Engineer: The target is an Actinomycetota protein containing an MpsC domain, named for a Na+-translocating membrane potential-generating system.

Target sequence: MADEICRDLLAIHRDSYGRSAGNAEAHILHNTVIVILDELELLPNEEFLIAQGQEEAVGSVRTQYQKAIEPTFRAAVERATGRRVIGFASHFQIEEPRFMAEIFRLEPS

Starting 64-residue minibinder: MLTPLERKLIELKRRYDEALDEAGIRDPEARRALFEIAARKVIKAYERRARRNRRDRRDRRDRR

Here is the predicted structure of the unmutated complex.
């Protein structure tokens, strides 16, 4: 279950951003799934903007990507758990260490 | 009085609590777990940074 979630979210992240996260870890707690994607490879233009002090712009774009990816992330978690996802939160940690936290609320079982 | 690490951890807690509130995730165990996982990553990164800084200082001394 956890390994399947990690594998699928890493693949979705790579397909969506064109760059891989080097690692994922999943934690399943009753009605909550927490996935950390870390060792992120930023895009060259993202690194350029951050170097110019424009990290808020990078964060904003990443937020829009997360909204677009959310249905695919939800589907992967639903497949692995057999439960509906009824809530989603995403946080991109742009200051080092860079990682993404993906948090899914599951329907009670 | 707060170290940079402590300041970062406080900010991290605030950001995650806000995100979890928006998602309707109120389970105290889940909230604690998220913060502990994320905090561990931040602590490790600060430790790696400290090792690099010590190594860089040593390299500078060895050069003359």

Where does the binder sit?

Analyst: Two helices and their connecting loop lie across the target's strands, which present hydrophobic I34, I36, F99 and I103 alongside polar H91 and charged E25, D38 and R105. A target loop adds E95 and P97. Every structure and outcome here is computed, not measured.

Engineer: Call the best design so far the reference. I need a mutant at least as good. Does A33R clear that bar?

Analyst: Yes, it is predicted to surpass it and becomes the reference. In helix 2, alanine only grazes the target's L29 and I34. Arginine packs against L29, probably using the hydrocarbon stretch of its side chain.

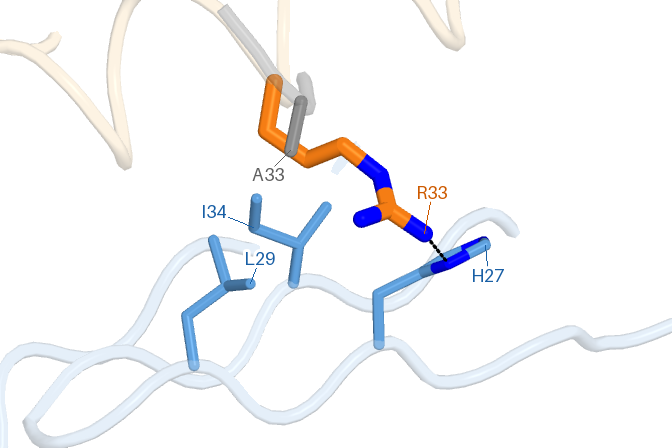
A33R beside target H27, L29 and I34, with the old side chain gray, the new one orange and target residues blue. Only one of the repeated predictions is pictured each time, with dashes for its possible hydrogen bonds; only those that persist from model to model count as bonds in the text.

Engineer: Is A19D an improvement?

Analyst: No, predicted binding is on par, so A19 stays. This helix 1 alanine brushes the target's A89 and S90. Aspartate hydrogen-bonds to target H91, but the cost of shedding water may cancel the gain.

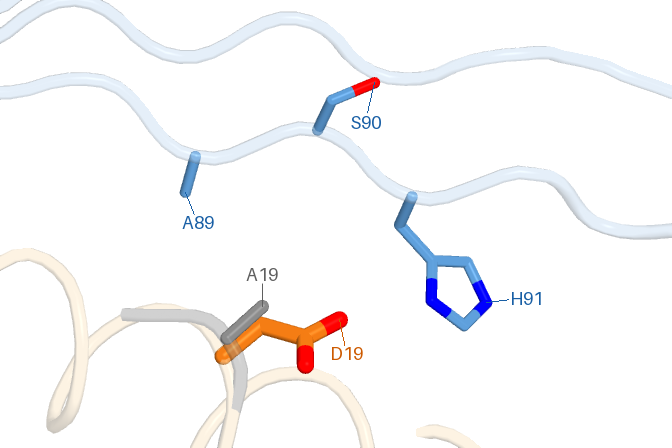
A19D with target A89, S90 and H91.

Engineer: Would A30H be worth keeping?

Analyst: No, predicted binding declines. In helix 2, histidine trades alanine's contact with target T32 for L29. Some packing is gained elsewhere, but binder Y16, A23 and I25 lose target A101, A89 and I103, respectively. The polar ring may fit awkwardly enough to disturb them.

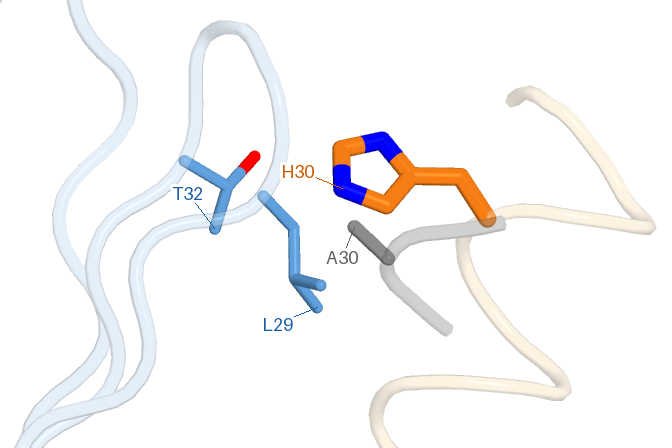
A30H with target L29 and T32.

Engineer: Does R49K hurt or help?

Analyst: Neither, by prediction, so R49 stays. This helix 2 arginine hardly reaches target E96, and lysine has no lasting contact, so little seems at stake.

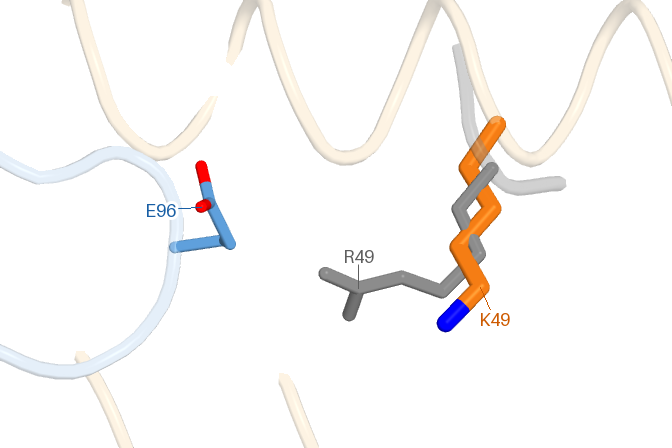
R49K with target E96.

Engineer: Is I37V better, worse or the same?

Analyst: The same in the model, and I37 remains. Both side chains pack from helix 2 against target H27 and I36, so the extra carbon appears dispensable.

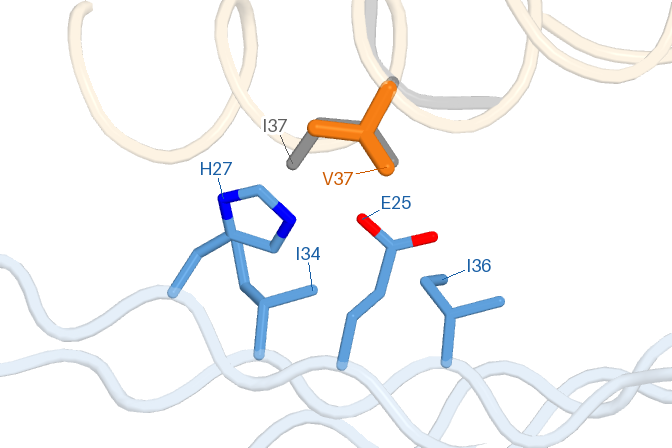
I37V with target E25, H27, I34 and I36.

Engineer: Does the binder change L34I at least match the reference?

Analyst: It is predicted to far surpass it and is carried forward. Isoleucine keeps leucine's packing from helix 2 on the target's I34 and I103, and adds T32. Binder Y16 gains a hydrogen bond to target H91 and packing on I103, while binder E22 reaches A89. Binder A23, I25 and A30 each lose a contact. Branching nearer the backbone may seat both helices better on this hydrophobic patch.

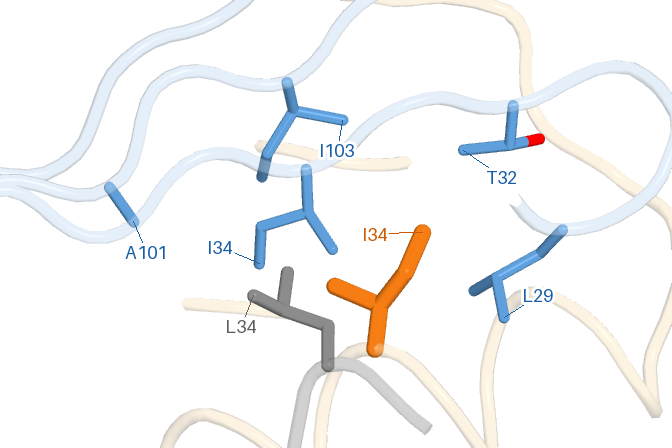
Binder L34I with target L29, T32, I34, A101 and I103.

Engineer: Is Y16W an improvement?

Analyst: No, it is a large predicted step backward. Tryptophan keeps tyrosine's packing from helix 1 on target H91, A101 and I103, and adds target I34. But the H91 hydrogen bond disappears, and binder I34 loses target I103. The larger ring may crowd the core, and a new salt bridge from binder R15 to target E95 does not compensate.

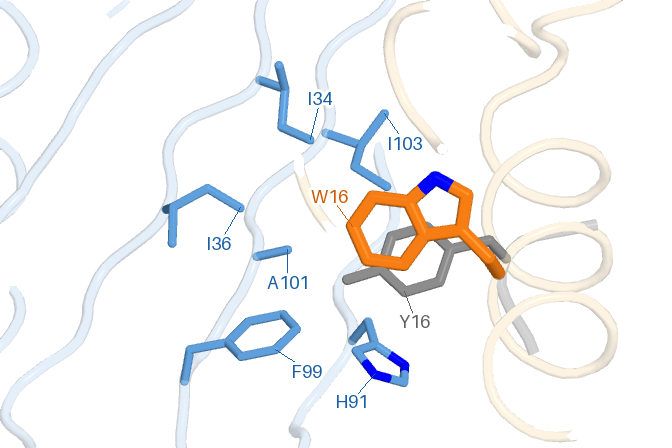
Y16W with target I34, I36, H91, F99, A101 and I103.

Engineer: Would I25V+I34K+A45L be worth adopting?

Analyst: No, predicted binding declines sharply, and the binder sits differently. Loop position 25 loses target R105, while in helix 2, position 34 loses target T32, I34 and I103, and position 45 loses P97. A charge on the hydrophobic patch is a plausible cause, but the three changes aren't separated.

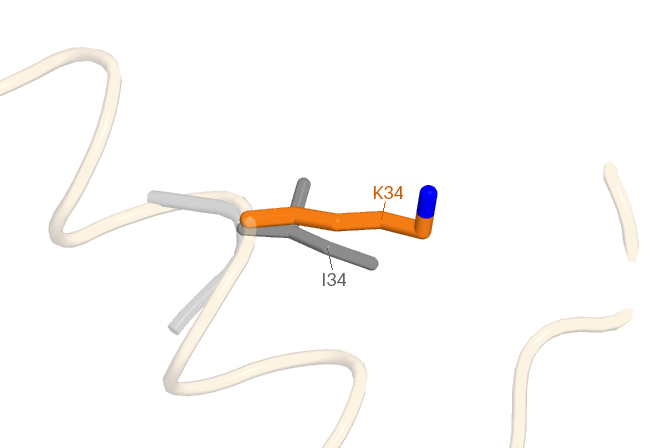
Binder I34K, with the old binder laid onto the new pose and no target residue close enough to draw.

Engineer: Does L12R hurt or help?

Analyst: It hurts predicted binding. This helix 1 leucine skims target H91 and Q93. Arginine packs and hydrogen-bonds with Q93 and forms a salt bridge with E95. However, binder K8 loses its own E95 bridge, Y16 its hydrogen bond and V42 its packing on target P97. The new contacts seem to displace more useful ones.

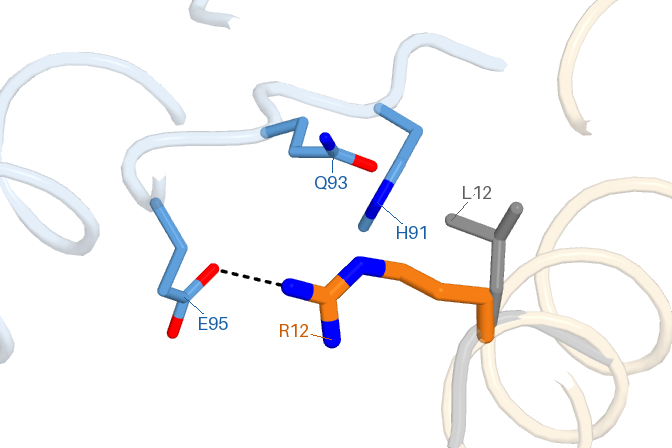
L12R with target H91, Q93 and E95.

Engineer: Is A23D better, worse or the same?

Analyst: Far worse in the prediction. At the end of helix 1, aspartate keeps alanine's contact with target F88 and adds A89, probably leaving its charge poorly solvated. Binder I25 regains target I103, but E22 loses A89, and the hydrogen bonds from binder Y16 to H91 and the G24 backbone to R105 vanish.

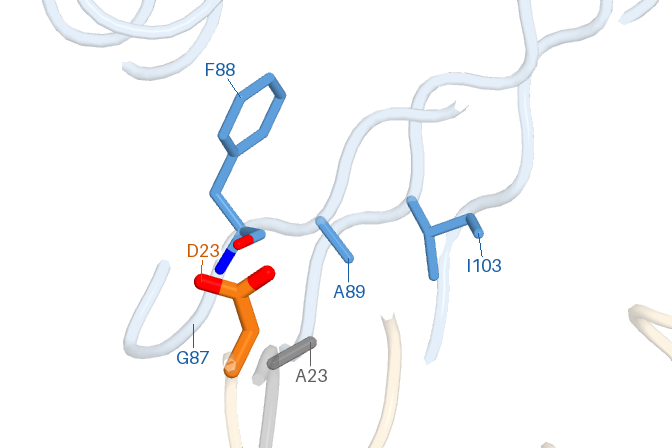
A23D with target G87, F88, A89 and I103.

Engineer: Does Y16E hold up against the reference?

Analyst: No, it is predicted to fall far short. Glutamate keeps none of tyrosine's contacts with target H91, A101 and I103, and binder I34 loses target T32. With tryptophan also faring badly, this position seems to need tyrosine's particular size and hydroxyl.

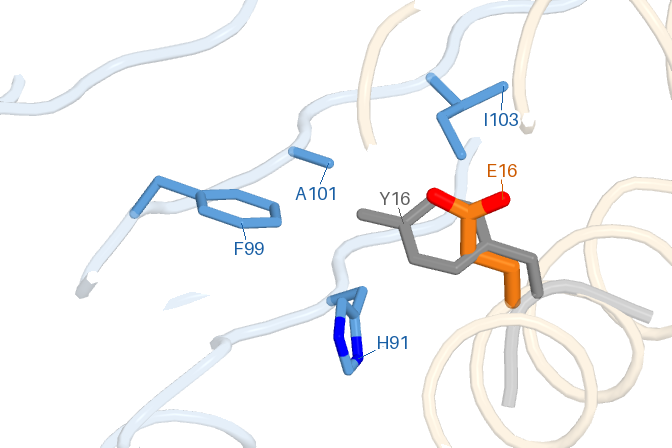
Y16E with target H91, F99, A101 and I103.

Engineer: Is R15A+I25V+A30I an improvement?

Analyst: Yes, a predicted improvement, and the new reference. In helix 1, A15 gives up most of arginine's packing on target H91. V25 keeps the loop against target R105. I30 packs on target L29 and T32, where alanine by now only grazes T32. Binder A23 also gains a backbone hydrogen bond to R105, and V42 reaches target F99. A nonpolar branch may suit position 30 better than histidine's ring, though no single change can take the credit.

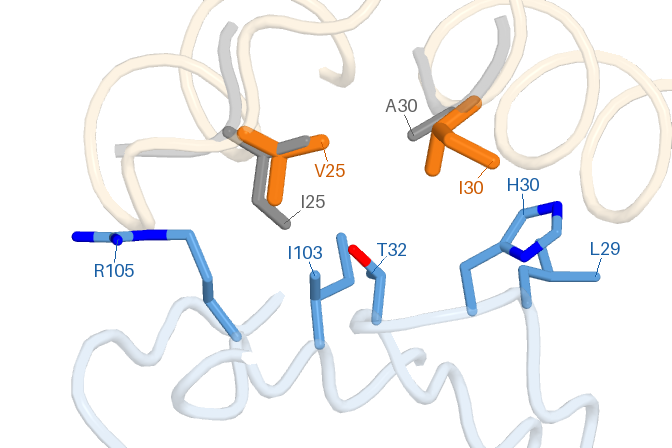
I25V and A30I with target L29, H30, T32, I103 and R105.

Engineer: Would E11L+E22R+A23V be worth keeping?

Analyst: Not especially. Predicted binding barely moves, so the reference stands. In helix 1, L11 removes a negative charge near target E95, and R22 swaps packing on A89 for a hydrogen bond to the S90 backbone. V23 keeps alanine's contacts and adds packing on target G87, I103, F104 and R105, while binder V25 shifts from R105 to T32. The contacts don't explain the lack of gain.

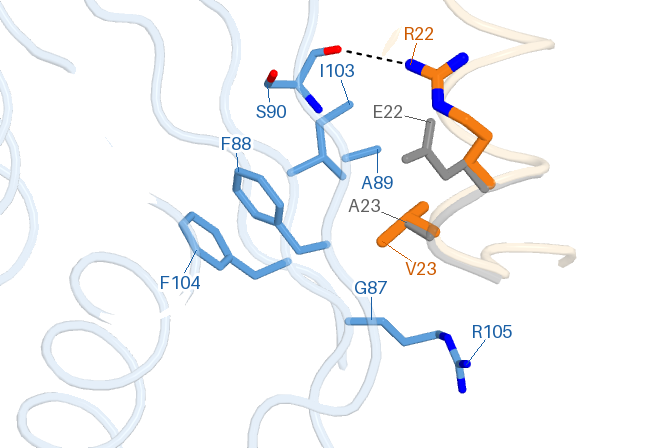
A23V and E22R with target G87, F88, A89, S90, I103, F104 and R105.

Engineer: Does R33L hurt or help?

Analyst: Neither, in the model, so R33 stays. Leucine only brushes target L29, where arginine packs. Binder I30 now covers L29 too, which may make that contact less important.

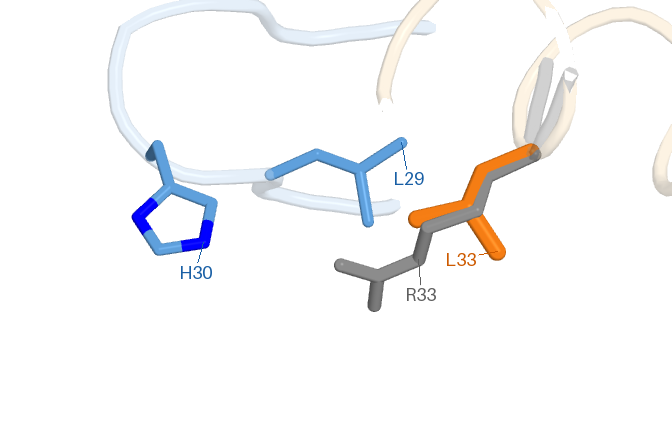
R33L with target L29 and H30.

Engineer: Is K8F better, worse or the same?

Analyst: Far worse, as predicted binding goes, and the pose changes. Lysine in helix 1 hydrogen-bonds to target Q93 and forms a salt bridge with E95. Phenylalanine can do neither and finds no stable contact, suggesting that lysine anchors this end.

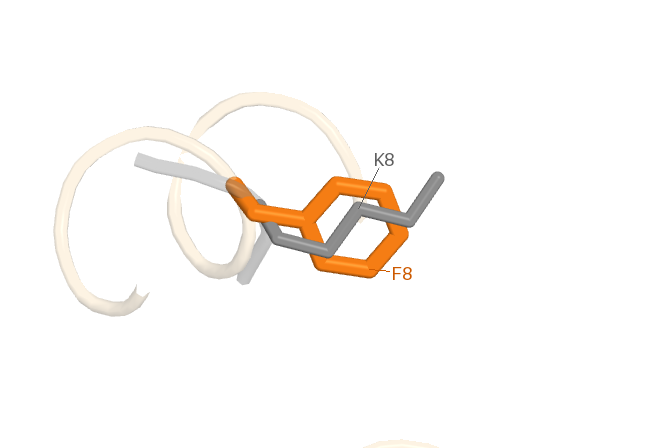
K8F, with the old binder laid onto the new pose and no target residue close enough to draw.

Engineer: Does A19I do at least as well as the reference?

Analyst: Yes, it is predicted to match it, and A19 stays. Alanine now skims target A89 and I103. Isoleucine packs on S90, H91 and I103, while binder V42 loses target F99. Given the aspartate result, this position looks tolerant.

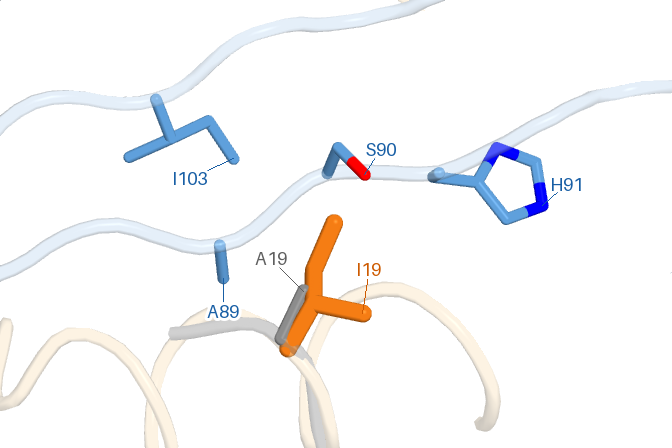
A19I with target A89, S90, H91 and I103.

Engineer: Which design is best overall?

Analyst: The one carrying R15A+I25V+A30I+A33R+L34I. Its predicted binding is far better than the start's, and its interface is modelled with confidence.

Final sequence: MLTPLERKLIELKRAYDEALDEAGVRDPEIRRRIFEIAARKVIKAYERRARRNRRDRRDRRDRR

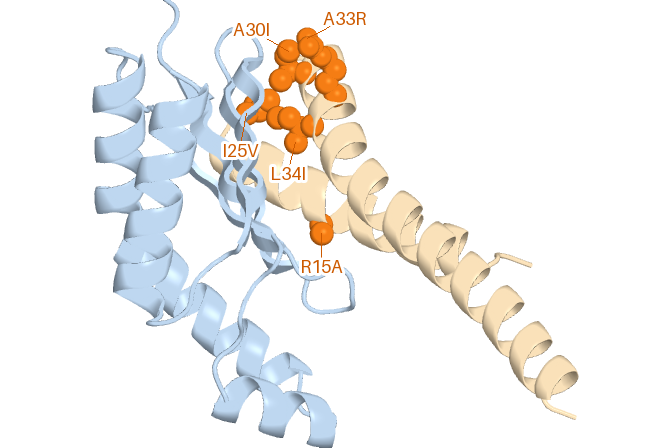
The final complex, target pale blue and binder pale orange, with side chains that differ from the start as orange spheres.

Engineer: What does this target want from a binder?

Analyst: The predictions favor tyrosine at binder position 16, against target H91, A101 and I103, isoleucine at 34 on the hydrophobic patch, and lysine at 8 for target Q93 and E95. They favor a small nonpolar residue at 23, and isoleucine at 30 and arginine at 33 over target L29, though I30 appears only alongside other changes. The loop backbone holds target R105. Binder K41 pairs with target E25 and D38, and A38 and V42 cover F99, but those three go untested. Positions 19, 37 and 49 tolerate the changes tried.

The predictions disfavor acidic residues at 16 or 23, tryptophan at 16, histidine at 30, arginine at 12, phenylalanine at 8 and probably lysine at 34. Extra contacts alone bring no assured gain, especially when they displace established ones.